The starting design is a 124-residue nanobody (VHH) modelled against 1,4-dihydroxy-2-naphthoyl-CoA hydrolase from Pseudomonadota. All structures and outcomes here are computed, with nothing measured in the lab.

Target sequence: MQTNHTFRLQHKIHFSRCDPAGIIFYPQYFILFNDLVESWIDAILPGGYQGLIGERRVGMPTVHIESEFRAISRFGEQVWLELEVARLGNRSITLAWRCVGMDDVVRMSAVQTIVTTSLETHTSIAIPEDLRAALERAAPASG

Starting nanobody: DVQLVESGGGLVQPGGSLRLSCAASGRTSSIKVMGWFRQAPGKEREFIGAIILSERALYYAVSEKGRFTISRDNSKNTLYLQMNSLRPEDTAVYYCAAVRSKNIHDFFDNPDYWGQGTLVTVSS

A model of the two together, with the target as the first chain:
């Protein structure tokens, strides 16, 4: 039976992502999250993220993000960047991601909605079948 | 070509901890994903978690999040499964597996290599 999965990467908070107080500058979380999504697509789809966007011309623009900042992350810390599929629509993907400290404290979380688009027409399209199949294996079980 | 050998299984009391090892030998450079499954008697084999070796990215079944940790010793070609807060329901044969593809779904569906398994019994 297929179960929902959490994809996670360990990441070190680099100096270059921090403010003068040595605390991660909040927009950097969104860059880290985007990098996490790219790594995830590379793992679940044979052509990877570059193949999807660059070769197949399927865009994944974000249309909505909600985020919560609960605790600080400091320069030099190791954290987990985690990703799960929250919902699949016909043309949309909702992702939940978290930055979690080694102490299991959620530092930052977000819910992001992406719409699959054609980069040739710039209009929404149905999620391509191979991508949908890969995402469905990661989607939460009903109930 | 690639051999996987699990060790570290045994009898443990509920609430206890156990660390399993999976030693890989042979043409190990071809392996892209390694991970763990388990199978209780009379049940289907179930996925626990895996590591994508090149990126050190981890996939876990949500039900095991927080109790089980996968790690690797590159110098020994050894994969570990640290299991904490063990329950009688965790009693099973634990299998190490590997695949030559970076696609995690190939690991879920049909790993290229399997170990022989190591029994973990959680019982008072």
């Amino acid at each position: 039976m297929q179960t929902n999965h959490t994809f996670r990467l360990q990441h070190k908070i680099h100096f270059s992502r921090c403010d003068p107080a040595g605390i991660i500058f909040y927009p950097q979380y969104f860059i880290l999250f985007n990098d996490l999504v790219e790594s995830w697509i590379d793992a679940i789809l044979p052509g990877g993220y570059q193949g999807l966007i660059g070769e197949r011309r399927v865009g994944m623009p974000t249309v909505h993000i909600e985020s919560e900042f609960r605790a600080i992350s400091r320069f030099g810390e190791q954290v987990w960047l985690e990703l799960e599929v929250a919902r699949l629509g016909n043309r949309s993907i909702t992702l939940a991601w978290r930055c979690v400290g080694m102490d299991d404290v959620v530092r930052m979380s977000a819910v992001q909605t992406i719409v699959t688009t054609s980069l040739e027409t710039h209009t929404s399209i149905a999620i391509p079948e191979d991508l949908r199949a890969a995402l469905e294996r990661a989607a939460p079980a009903s109930g | 070509d690639v051999q996987l050998v699990e060790s570290g299984g045994g009898l443990v009391q509920p609430g206890g901890s156990l660390r399993l090892s999976c030693a890989a030998s042979g043409r190990t450079s071809s392996i892209k994903v390694m991970g763990w499954f388990r199978q209780a008697p009379g049940k289907e084999r179930e996925f626990i978690g895996a590591i994508i070796l090149s990126e050190r990215a981890l996939y876990y079944a949500v039900s095991e999040k927080g109790r089980f940790t996968i790690s690797r010793d590159n110098s020994k070609n050894t994969l570990y499964l640290q299991m904490n807060s063990l329950r009688p329901e965790d009693t099973a044969v634990y299998y190490c597996a590997a695949v030559r593809s970076k696609n995690i779904h190939d690991f879920f569906d049909n790993p290229d290599y399997w170990g022989q398994g190591t029994l973990v019994t959680v019982s008072s």

Numbering runs sequentially along each chain and follows no antibody scheme. The nanobody's CDR2 and adjoining framework lie along the target's N-terminal segment, where binder L58, Y60 and V62 form backbone hydrogen bonds with target R8, T6 and N4. CDR3 rests against the target helices bearing I44 and R137.

## Candidate 1: I104L

In CDR3, I104 makes a backbone hydrogen bond with target A43 and rests against I44. Changing it to leucine is predicted to diminish binding, so the starting design stays. The candidate cannot be placed reliably on the target. Leucine is the same size but branches farther from the backbone, so shape may matter here.

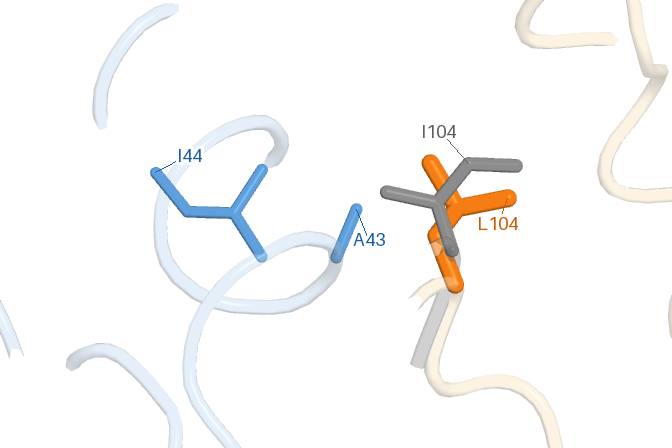
I104L beside target A43 and I44, with the old side chain gray, the new one orange and target residues blue. Throughout, dashed lines are the polar contacts of just the one model drawn; only those that persist from model to model count as bonds in the text.

## Candidate 2: N103S

The neighboring CDR3 residue, N103, only grazes target A43, I44, L45 and P46. Serine scores below the starting design and is dropped. No dependable binding geometry emerges, and such light contacts do not explain the loss.

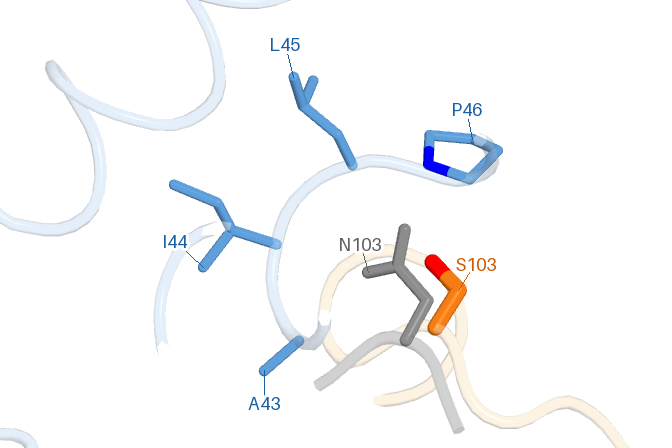
N103S near target A43, I44, L45 and P46.

## Candidate 3: D109W

D109 in CDR3 forms a salt bridge with target R137. Tryptophan here is computed to be highly unfavorable, and aspartate stays. The modelled placement is uncertain, but a bulky neutral ring cannot supply the negative charge that complements arginine, which is a likely cause.

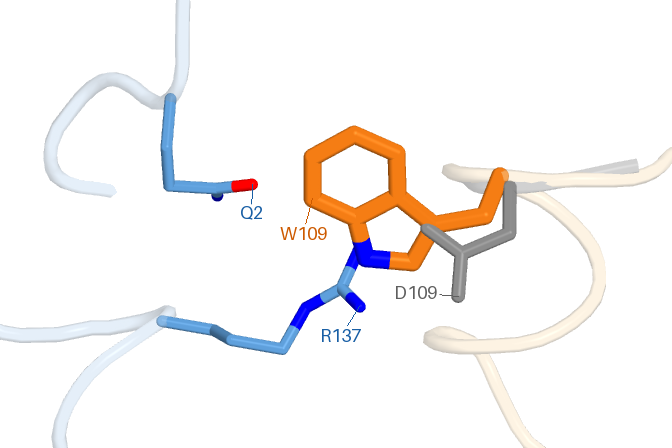
D109W, laid onto the earlier design's pose, with target Q2 and R137.

## Candidate 4: H105F

H105 in CDR3 sits against target I44, A134 and R137 and hydrogen-bonds to R137. Phenylalanine scores about level with the starting design and is not adopted. It touches the same residues without the hydrogen bond. Elsewhere, binder A57 loses contact with target L9, and binder Y59 loses its bond to target W40. The result suggests that a ring filling this space matters more than its polarity.

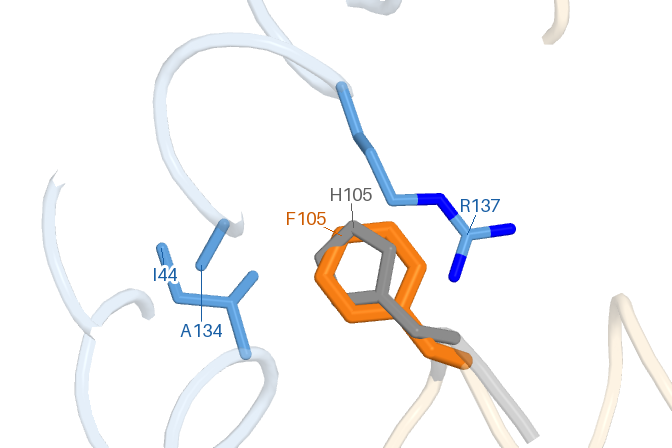
H105F among target I44, A134 and R137.

## Candidate 5: L58R

L58 in CDR2 pairs its backbone with target R8 and lays its side chain against R8 and W80. The arginine candidate underperforms in silico and is set aside. Its contacts cannot be read with confidence, though repulsion from the positive R8 is plausible.

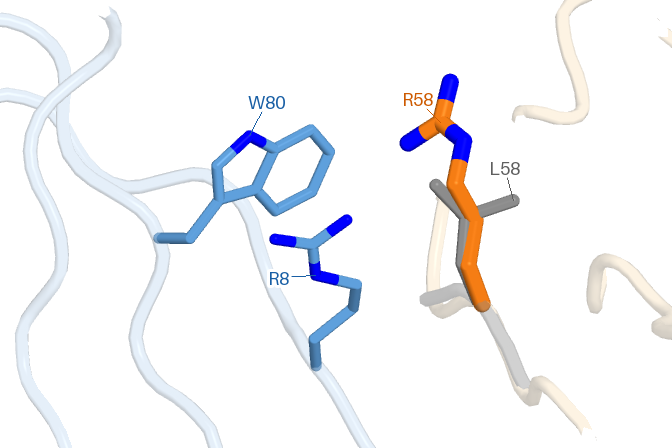
L58R beside target R8 and W80.

## Candidate 6: Y59N

Y59 in CDR2 lies across target H5, T6 and F7 and hydrogen-bonds to W40. With asparagine, the nanobody is expected to be a much weaker binder, so the mutation is discarded. The prediction settles on no trustworthy arrangement. A small polar amide probably cannot replace the packing surface of an aromatic ring.

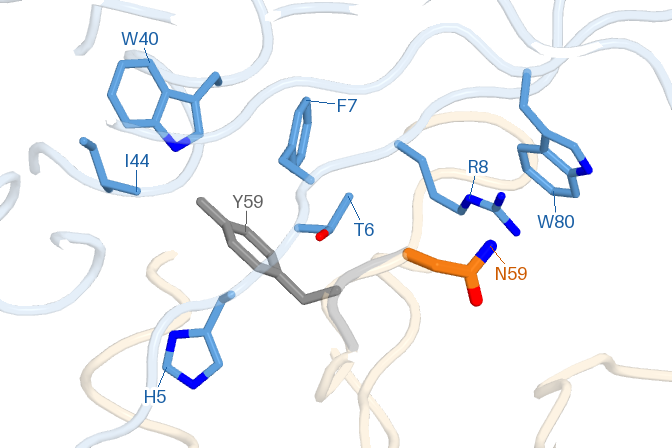
Y59N, laid onto the earlier design's pose, with target residues including H5, T6, F7 and W40.

## Candidate 7: D109K

This mutation reverses the charge of D109, the binder's salt-bridge partner for target R137. It scores far below the starting design, which remains in place. No reliable complex is obtained, but lysine would presumably turn an attraction into a repulsion.

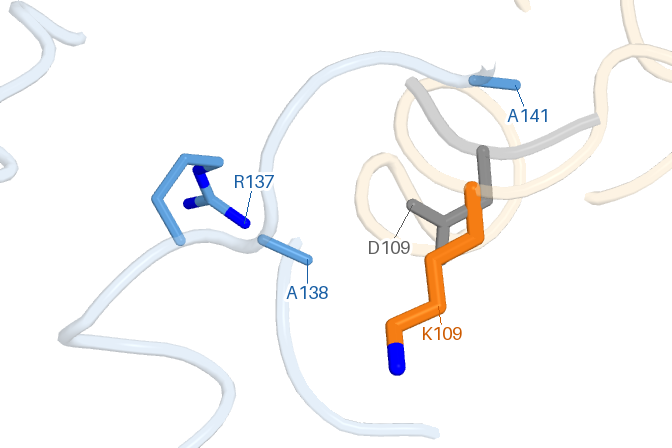
D109K near target R137, A138 and A141.

## Candidate 8: F108L

F108 in CDR3 presses against target H5 and R137. Leucine is predicted to boost binding, and this candidate becomes the best design so far. L108 only brushes those residues. Meanwhile, binder Y59 switches its hydrogen bond from target W40 to H5, and binder H105 gains one to the backbone of target I44. The smaller side chain may let its neighbors settle more comfortably.

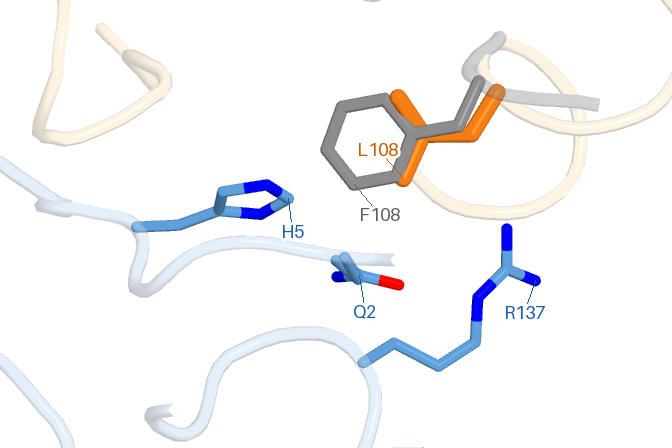
F108L with target Q2, H5 and R137.

## Candidate 9: D109Q

In the F108L design, neutral glutamine replaces the aspartate that pairs with target R137. The change is predicted to diminish binding sharply and is not kept. The candidate's position on the target is unclear. With aromatic, positive and neutral polar replacements all faring badly, the negative charge looks like the important feature.

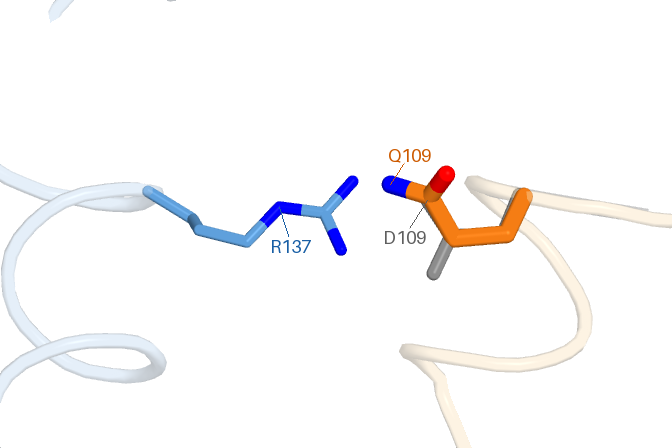
D109Q, laid onto the earlier design's pose, with target R137.

## Candidate 10: E55N

E55 in CDR2 makes only glancing contact with target L9 and S39. Asparagine outperforms it in silico, making F108L+E55N the best design so far. N55 has the same faint contacts, so these do not explain the gain. In the starting model E55 lies near target D42, and removing a like charge may help.

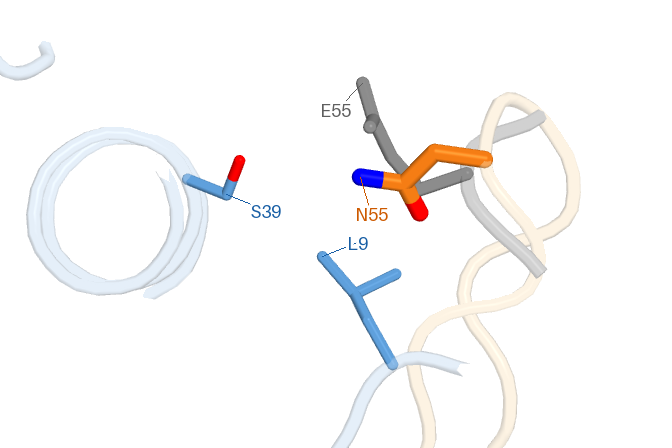
E55N near target L9 and S39.

## Candidate 11: Y59F

Binder Y59 now hydrogen-bonds to target H5 and leans on H5 and F7. Removing its hydroxyl is computed to be favorable, and F108L+E55N+Y59F is carried forward. F59 still touches H5 and F7 and also reaches target W40, A43 and I44. In the binder's framework, F37 gains contact with target M1, and F47 with target T3. Together with Y59N, this suggests a largely hydrophobic site that suits a ring without a polar tip.

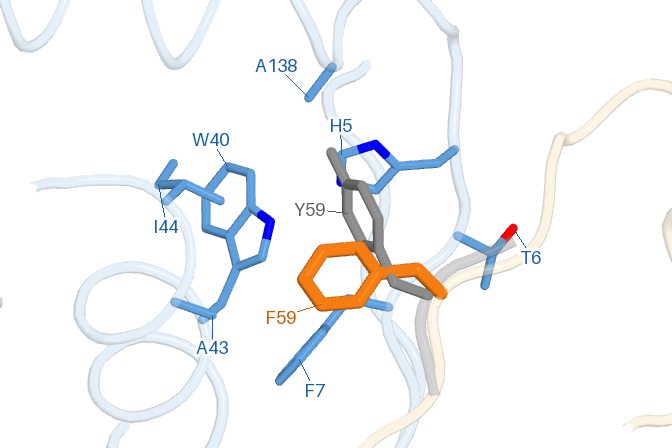
Y59F among target residues including H5, F7, W40, A43 and I44.

## Candidate 12: L58Q

Glutamine replaces the CDR2 leucine lying against target R8 and W80. Predicted binding is essentially unchanged from the best design so far, so leucine stays. Q58 keeps the backbone pairing with R8 and the contact with W80, while both it and binder Y60 gain hydrogen bonds to R8. These may simply offset the loss of leucine's hydrophobic surface.

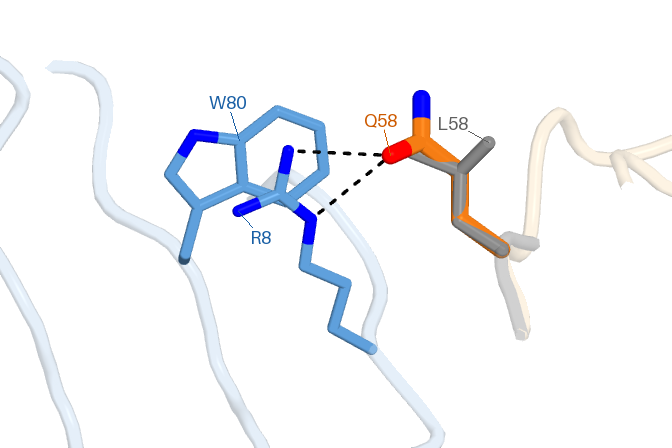
L58Q beside target R8 and W80.

## Candidate 13: A57D

The methyl group of A57 in CDR2 nestles against target F7 and L9. Aspartate scores far below the best design so far and is dropped. The resulting complex is too uncertain to interpret, but pressing a charge against these hydrophobic residues is likely to be costly.

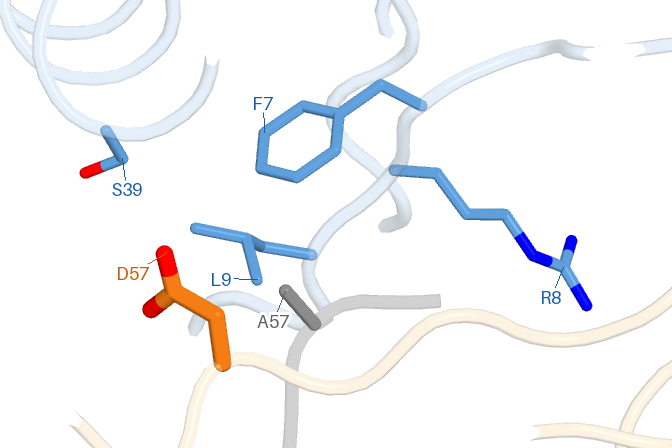
A57D with target F7, R8, L9 and S39.

## Candidate 14: A57I

Here the same alanine, touching target F7 and L9, gives way to a larger hydrophobic residue. The candidate underperforms by a wide margin in silico, and alanine is retained. I57 still meets F7 and L9, and binder I104 gains packing against target A43. However, binder F37, L58 and F59 lose their packing against target M1, R8 and W40, respectively. The added bulk may push the surrounding interface out of position, and a size limit would also fit A57D.

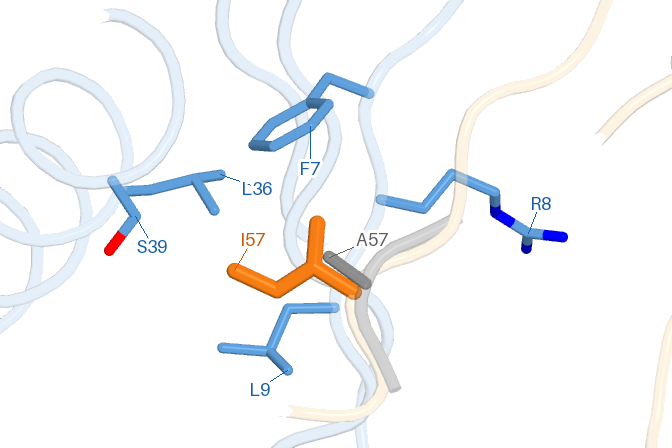
A57I with target F7, R8, L9, L36 and S39.

## Candidate 15: L58D

This mutation puts a negative charge where binder L58 meets target R8 and W80. The result is expected to be a far weaker binder than the best design so far and is not adopted. D58 keeps the backbone bond and both contacts, and it adds a salt bridge to R8. Binder I104 gains packing against target A43, but binder F37, F47 and A57 lose touch with target M1, T3 and L9, respectively. The salt bridge may not repay these losses and the cost of stripping water from aspartate.

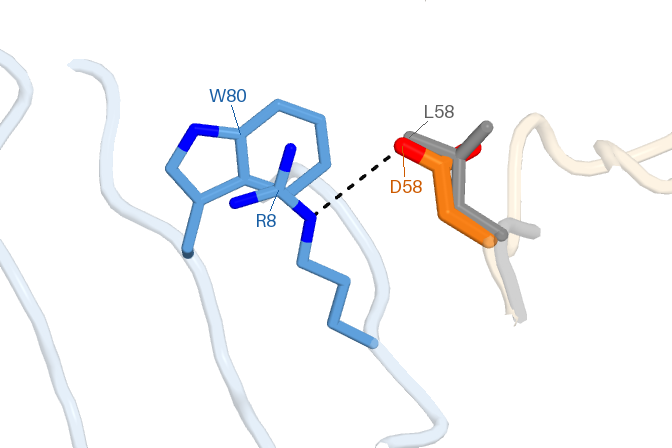
L58D beside target R8 and W80.

## The overall best design

The top-ranked design carries F108L+E55N+Y59F. It scores far above the starting design, and its interface is predicted with confidence.

Final sequence: DVQLVESGGGLVQPGGSLRLSCAASGRTSSIKVMGWFRQAPGKEREFIGAIILSNRALFYAVSEKGRFTISRDNSKNTLYLQMNSLRPEDTAVYYCAAVRSKNIHDFLDNPDYWGQGTLVTVSS

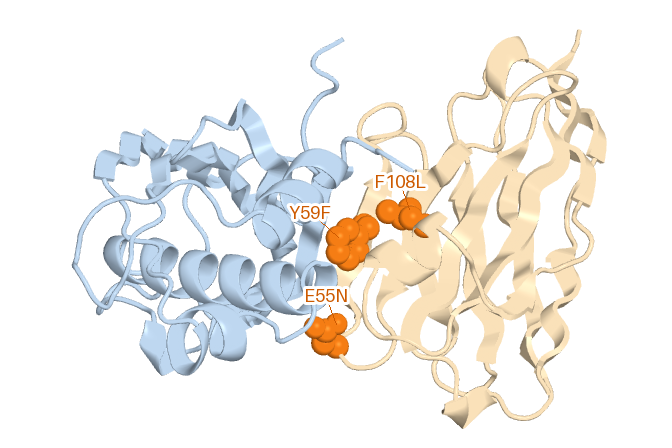
The whole final complex, with the target pale blue, the binder pale orange and the side chains that differ from the start as orange spheres.

## What this target wants from a binder

The predictions favor a binder that pairs its backbone with target R8, T6 and N4 through positions 58, 60 and 62. Beside that pairing, position 59 does best with phenylalanine, which reaches target H5, F7, W40, A43 and I44. Position 57 favors a small alanine against target F7 and L9. Position 58 accepts neutral leucine or glutamine, and position 55 prefers asparagine to glutamate.

In CDR3, the predictions favor aspartate at 109 opposite target R137, isoleucine at 104 against target I44, and a histidine or phenylalanine ring at 105. Asparagine is preferred to serine at 103, and leucine to phenylalanine at 108.

The changes to avoid are removing the negative charge at 109, trading the ring at 59 for a small polar group, adding bulk or negative charge at 57, and placing either charge at 58, even when the model shows a new salt bridge.